# Minibinder design against a Prosthecomicrobium hirschii type III secretion system chaperone

Target chaperone: MRDLHEFIHELRGRIGLDTLAFDADGRFELVFGDTIEVTVHRVADRAVELACTIDDPVRAGDAARLARILSLNHLGQATGAGRLALDPVDGALVLCERIDLDSLDGNGLEARMLDFVQRAAAWSSGELDDLLDPEPADDPAIGRESFTTIRV

Starting minibinder: MRYRVSPEAVREMMRRAIIRIIEEAARQGLINPRLLSKEEREEAADYFEEDGISLEAAADYYAELARQ

Modelled complex:
Amino acid sequence: MRDLHEFIHELRGRIGLDTLAFDADGRFELVFGDTIEVTVHRVADRAVELACTIDDPVRAGDAARLARILSLNHLGQATGAGRLALDPVDGALVLCERIDLDSLDGNGLEARMLDFVQRAAAWSSGELDDLLDPEPADDPAIGRESFTTIRV
Amino acid sequence: MRYRVSPEAVREMMRRAIIRIIEEAARQGLINPRLLSKEEREEAADYFEEDGISLEAAADYYAELARQ
């Protein structure tokens, strides 16, 4: 797509919202199924970012949960084309995805948005919660012998 | 501004996306040419939409069929 005007035009037609527009801050929100709120941010002349809060704030000092979140971002294992992030204001867990308009047409935009919404819904429903809290029991290093030989 | 996306609009978006996945698989020769019929593509899209199948799962399904 050539610009944000074409992006809005395509989106209006595909979701049936002919009044859809960015506000003065370069944002709008789409609500799917009363529960999935996707904020669309203008982040550049030809790029937008999708964001959806998918879980409550991560506690300060929960290093295990933070490390797990970082691990899930490795190679996009559970995030598709997006990423997990923390809201800088309150620490809420957010699914984010940047969309560069140069690489997409309206069909591609539609597919990217549907995939994002489905993934945000999977996180929000708790379907993927095991990925955040899969502490099996042991420090991973114990299996490599490096820690256990330190004991007296 | 907050805009509600109707369930009908979501279903139509899903249907179009699934049909495109099917058409691309058929164009690449990955699936049976009978799935190129408009009626058969529409019926398959309705099936995946009704069952709530993700776009990724639909694409995997047709890729697997092509390997048979």

Every structure and outcome described here is a computed prediction, and none rests on a binding measurement.

## Step 1: valine 10 to glycine, arginine 20 to leucine

Both replacements fall in the binder's first helix. Val10 rests against target Phe32, while Arg20 hydrogen-bonds to target Asn107 and forms a salt bridge with Glu110, close to the like-charged Arg14.

The variant underperforms by a wide margin in silico, so the starting design remains the baseline, the best design so far. No reliable binding pose emerges. Glycine removes a hydrophobic contact and may loosen the helix, and leucine cannot make arginine's polar bonds; either could be responsible.

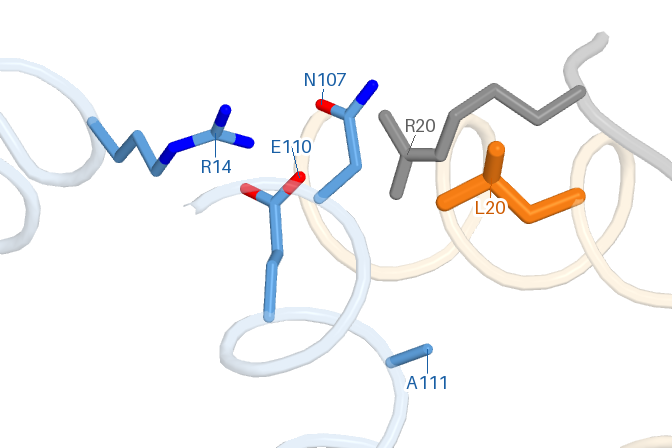
Arginine 20 to leucine near target Arg14, Asn107, Glu110 and Ala111, with the old side chain gray, the new one orange and target residues blue. The close-ups each come from a single predicted structure, whose polar contacts are dashed; the discussion ignores those that don't recur across predictions.

## Step 2: methionine 14 to histidine

Binder Met14, also in the first helix, lies against target Leu114 and Gln118.

With histidine here, the design is far more likely to bind, by the model, and becomes the baseline. His14 keeps only the Leu114 contact, but binder Ala17 now reaches target Ala111 and binder Leu55 reaches Asp115. Binder Met13 leaves Leu114, and Arg20 moves away from target Arg14. The shorter side chain may let the helices settle differently, though the contacts alone do not explain so large a gain.

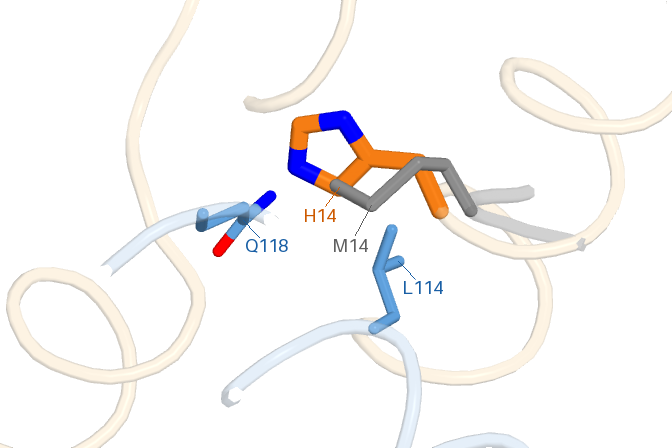
Methionine 14 to histidine, beside target Leu114 and Gln118.

## Step 3: serine 54 to threonine

Ser54 sits in the loop before the binder's third helix and only grazes target Gln118.

Threonine outperforms serine in silico and joins His14 in the baseline. It packs against Gln118 and the target's C-terminal tail from Phe147 to Ile150, with a backbone hydrogen bond to Thr148. The added methyl group probably supplies packing surface while the hydroxyl preserves the loop's polar interactions.

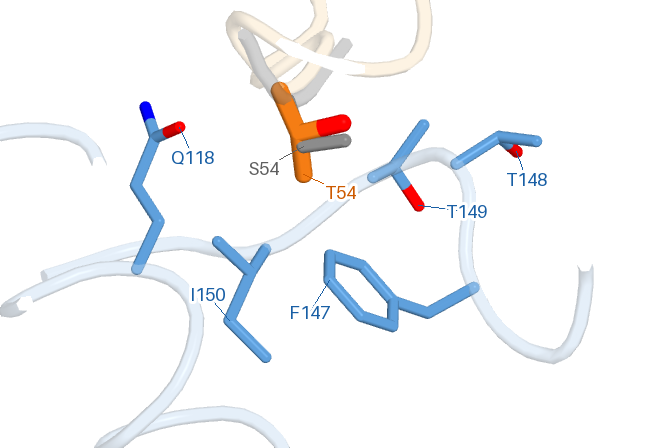
Serine 54 to threonine, with target Gln118 and Phe147 through Ile150.

## Step 4: arginine 2 to lysine, alanine 57 to aspartate

On the binder's strand, Arg2 lies across target Glu29 and Val31 and forms salt bridges with Glu29 and Glu37. Ala57, in the third helix, touches target Thr148.

By the model, this pair is less likely to bind, and it is dropped. Lys2 keeps the packing and the Glu37 bridge but loses the bridge to Glu29, and Asp57 finds no stable partner. Arginine's broad charged group may span the glutamates better, although the lost tail contact could matter as much.

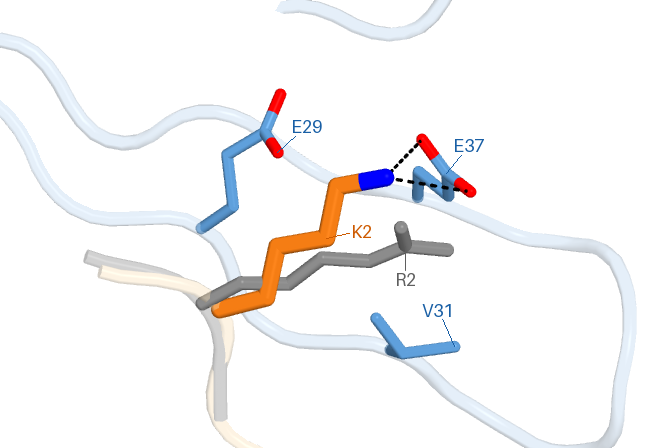
Arginine 2 to lysine, facing target Glu29, Val31 and Glu37.

## Step 5: isoleucine 53 to leucine

Binder Ile53, a loop residue, makes only glancing contact with target Gln118, Thr148 and Thr149.

Leucine underperforms badly in silico, and isoleucine stays. Leu53 brushes Gln118 alone. Such faint contacts hardly account for the result; isoleucine's branching near the backbone may help shape the loop that presents Thr54.

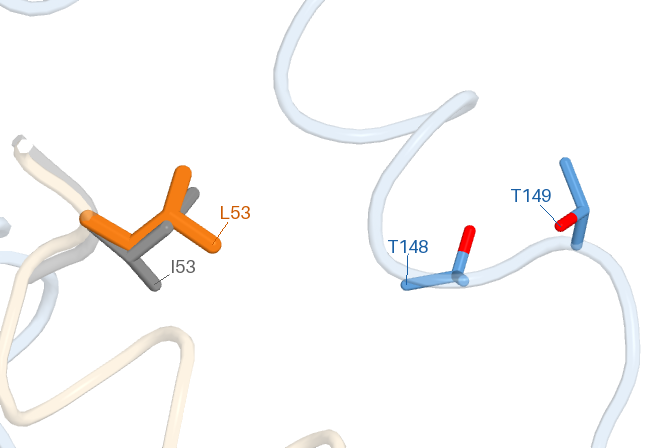
Isoleucine 53 to leucine, near target Thr148 and Thr149.

## Step 6: glutamate 56 to glutamine

Glu56, in the binder's third helix, forms a salt bridge with target Arg119.

The variant is about as likely to bind as the baseline, by the model, and is not adopted. Gln56 hydrogen-bonds to the same arginine, suggesting that a neutral polar partner is enough here.

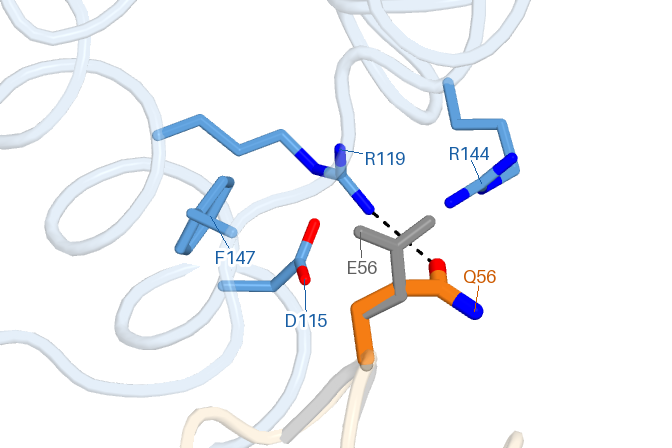
Glutamate 56 to glutamine, among target Asp115, Arg119, Arg144 and Phe147.

## Step 7: arginine 20 to tyrosine

In the current baseline, binder Arg20 simply leans on target Asn107.

Tyrosine performs on a par with it in silico, so the baseline is unchanged. The ring covers Asn107, Gly108 and Ala111, and binder Glu56 gains packing against target Arg119. Small target residues seem to leave room for a ring, but wider coverage brings no clear benefit by itself.

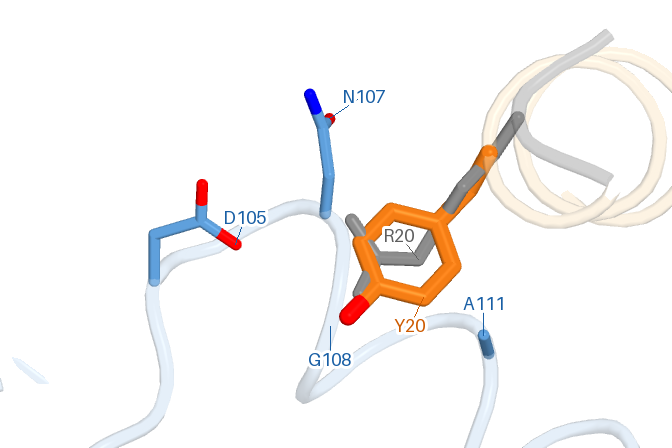
Arginine 20 to tyrosine, over target Asp105, Asn107, Gly108 and Ala111.

## Step 8: valine 5 to isoleucine, glutamate 49 to proline

Just past the binder's strand, Val5 nestles among target Ile15, Leu30 and Phe32 and makes a backbone hydrogen bond with Val31. Glu49, in the second helix, skims target Arg151.

The model makes this design much less likely to bind, and neither replacement is kept. Ile5 retains valine's contacts, Pro49 has no lasting ones, and binder Ala17 and Thr54 slip off target Ala111 and Gln118. Proline may distort its helix, or isoleucine may crowd the pocket; this step cannot separate the two.

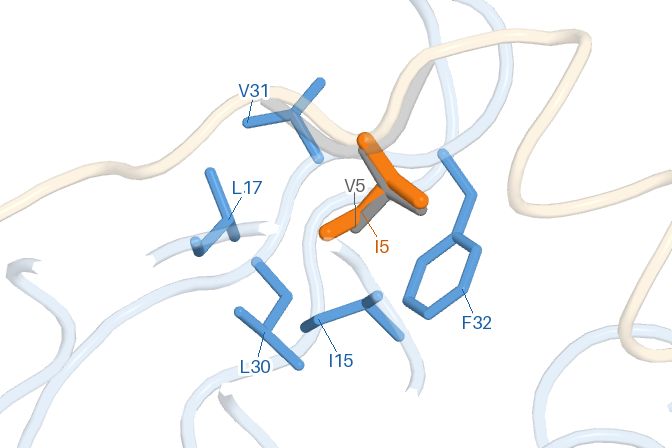
Valine 5 to isoleucine, surrounded by target Ile15, Leu17, Leu30, Val31 and Phe32.

## Step 9: glycine 52 to glutamate, leucine 55 to arginine

The backbone of binder Gly52, in the loop, hydrogen-bonds to target Ile150. Leu55, in the third helix, packs against target Ala111, Leu114 and Asp115, with a backbone hydrogen bond to Gln118.

In silico the pair underperforms severely and is discarded. Neither new residue holds on to the target, and the salt bridge from binder Glu56 to target Arg119 disappears. Arginine likely suits the Ala111 and Leu114 patch poorly, and the loop may also need glycine's flexibility.

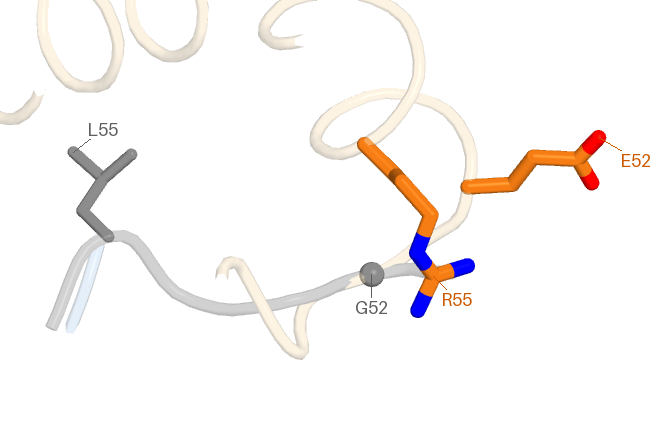
Leucine 55 to arginine and glycine 52 to glutamate, with the earlier binder superimposed on the new pose.

## Step 10: threonine 54 to valine

Binder Thr54 contacts target Gln118 and the tail from Phe147 to Ile150, including the backbone bond to Thr148.

Valine leaves the design far less likely to bind, by the model, so threonine remains. Val54 touches only Gln118 and Phe147, and the backbone bond is gone. Since the two side chains have nearly the same shape, the hydroxyl seems important, perhaps because it caps the start of the third helix.

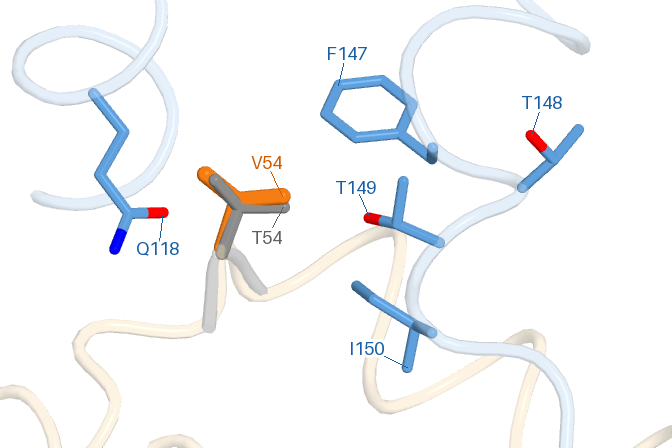
Threonine 54 to valine, with target Gln118 and Phe147 through Ile150.

## Step 11: valine 5 to tyrosine

Binder Val5 occupies the hydrophobic pocket of target Ile15, Leu30 and Phe32, its backbone paired with Val31.

Tyrosine heavily underperforms in silico and is set aside. The model cannot place this binder with confidence. The ring is probably too large for the pocket and may disturb the adjoining strand pairing.

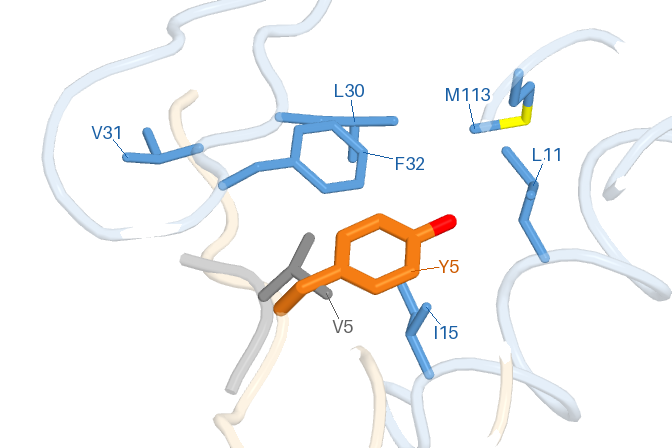
Valine 5 to tyrosine, with target Leu11, Ile15, Leu30, Val31, Phe32 and Met113.

## Step 12: arginine 16 to leucine, threonine 54 to aspartate

Arg16, in the binder's first helix, lies against target Glu110 and forms a salt bridge with it, near Arg14. Binder Thr54 holds Gln118 and the target's tail.

This combination is much less likely to bind, by the model, and the baseline stands. There is no dependable pose to inspect. Leucine cannot pair with Glu110, and aspartate puts a charge where threonine packed, so either replacement could explain the drop.

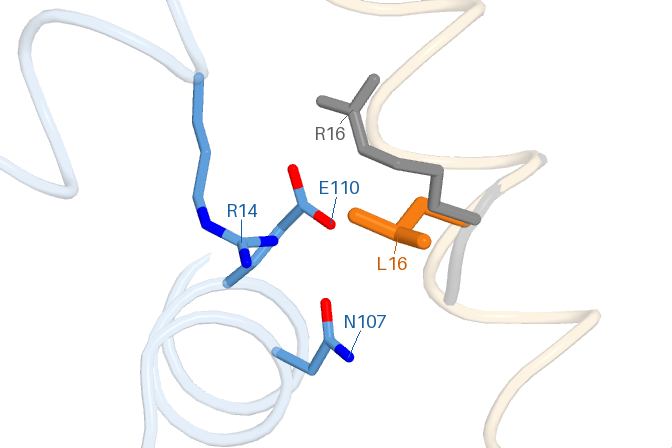
Arginine 16 to leucine beside target Arg14, Asn107 and Glu110, with the variant superimposed on the earlier design's pose.

## Step 13: tyrosine 3 to arginine, alanine 17 to lysine

Tyr3, on the binder's strand, packs against target Leu17, Thr19, Leu20 and Phe28. It hydrogen-bonds to the backbone of Thr19 and Ala21, and its own backbone pairs with Glu29 and Val31. Binder Ala17, in the first helix, touches target Ala111.

The variant underperforms sharply in silico and is not carried forward. Arg3 keeps the strand pairing and forms a salt bridge with target Asp18, but gives up Leu20 and Phe28. Lys17 forms one with target Asp115, while binder Leu55 loses Ala111 and Leu114. The new charge pairs apparently do not make up for the lost hydrophobic packing.

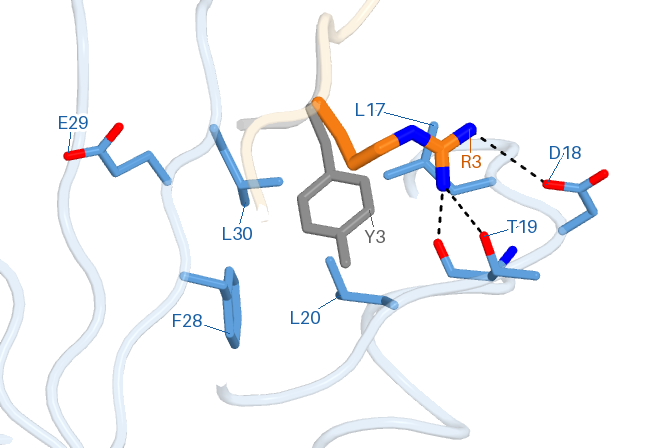
Tyrosine 3 to arginine, with target Leu17 through Leu20 and Phe28 through Leu30.

## Step 14: methionine 13 to leucine

From the binder's first helix, Met13 reaches target Ile15, Phe32 and Glu110.

Leucine is less likely to bind, by the model, so methionine is retained. Leu13 misses Phe32, and binder Ala17 loses target Ala111. Methionine's longer, more flexible chain probably fits better between the target's helices and strands.

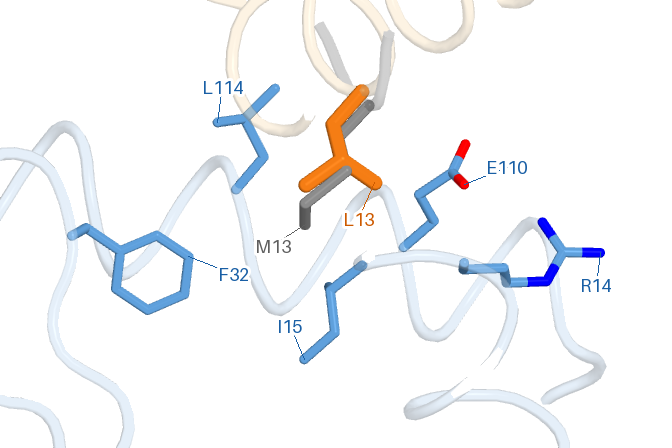
Methionine 13 to leucine, among target Arg14, Ile15, Phe32, Glu110 and Leu114.

## Step 15: alanine 9 to aspartate

Binder Ala9, early in the first helix, sits against target Ile15.

The aspartate design underperforms markedly in silico and is left behind. Asp9 still touches Ile15, but binder Ala17 and Thr54 lose target Ala111 and Gln118. A carboxylate pressed against a hydrophobic side chain is likely costly and may shift the whole binder.

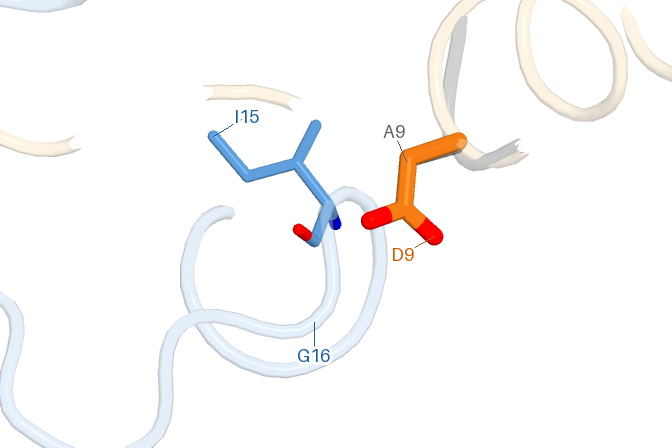
Alanine 9 to aspartate, next to target Ile15 and Gly16.

## Step 16: valine 10 to aspartate

Val10, the next residue in that binder helix, packs against target Phe32.

By the model, aspartate makes binding far less likely, and valine stays. Asp10 scarcely reaches Phe32 and Leu114, while binder Tyr3 loses target Thr19 and Val5 loses Leu30. This site appears to need a hydrophobic side chain, which would also fit the result with glycine in step 1.

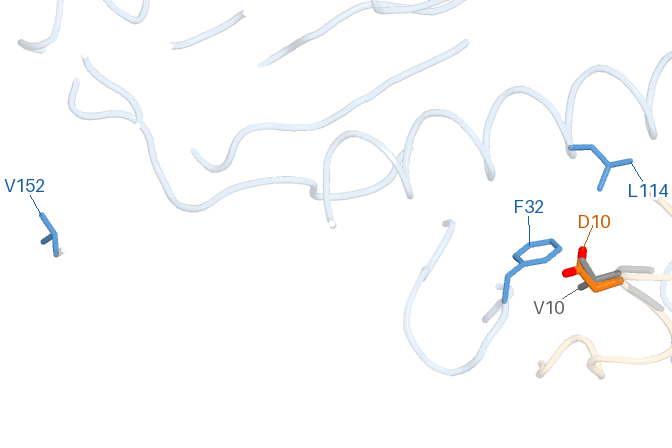
Valine 10 to aspartate, near target Phe32, Leu114 and Val152.

## Step 17: arginine 20 to tyrosine, aspartate 51 to glutamine

Binder Arg20 rests on target Asn107. Asp51, in the binder's second helix, lightly touches target Thr149 and Arg151.

Together the replacements outperform the baseline in silico, and both are kept. Tyr20 again covers Asn107, Gly108 and Ala111, and Gln51 has no persistent target contact. Tyrosine alone made no clear difference in step 7, which points to Gln51 or to the combination. The contacts do not explain the gain; glutamine may simply suit the helix better.

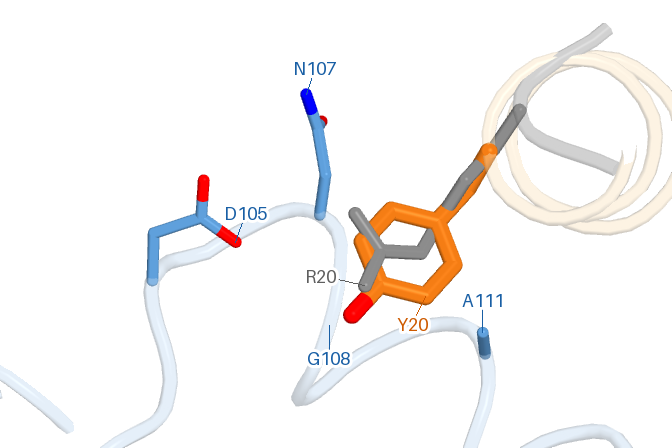
Arginine 20 to tyrosine, alongside target Asp105, Asn107, Gly108 and Ala111.

## The final design

The best design carries methionine 14 to histidine, arginine 20 to tyrosine, aspartate 51 to glutamine and serine 54 to threonine. Its interface is confidently predicted, and by the model it is far more likely to bind than the starting design.

Final minibinder: MRYRVSPEAVREMHRRAIIYIIEEAARQGLINPRLLSKEEREEAADYFEEQGITLEAAADYYAELARQ

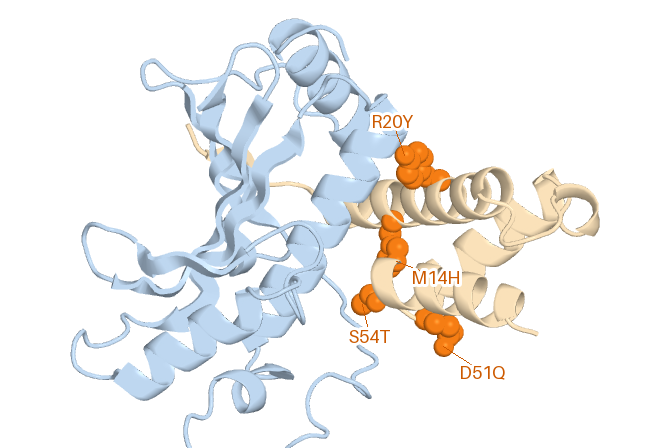
The final complex, with the target pale blue, the binder pale orange and the side chains that differ from the start as orange spheres.

## What this target wants from a binder

The predictions favor a binder strand that pairs with target Glu29 and Val31. In these models, binder Arg2 bridges Glu29 and Glu37, Arg4 pairs with Asp34, and the ring of Tyr3 packs against Leu17, Leu20 and Phe28.

The target's hydrophobic surface at Ile15, Leu30 and Phe32 favors compact nonpolar residues at binder positions 5, 9 and 10, and methionine at 13. Along the target helix from Asn107 to Arg119, the favored binder has His14 against Leu114, Arg16 at Glu110, and Ala17 and Leu55 against Ala111. Binder position 20 accepts arginine or tyrosine, and position 56 glutamate or glutamine.

The binder's loop does best with Ile53 and Thr54. In the final model Thr54 keeps only its contact with target Gln118, so the earlier tail contacts are an uncertain thing to design around.

The predictions argue against a large ring at binder position 5, aspartate at 9 or 10, and even the conservative changes to leucine at 13 or 53 and valine at 54. Charges at 3, 17 or 55 and proline at 49 also look risky, though each was tried only alongside another replacement.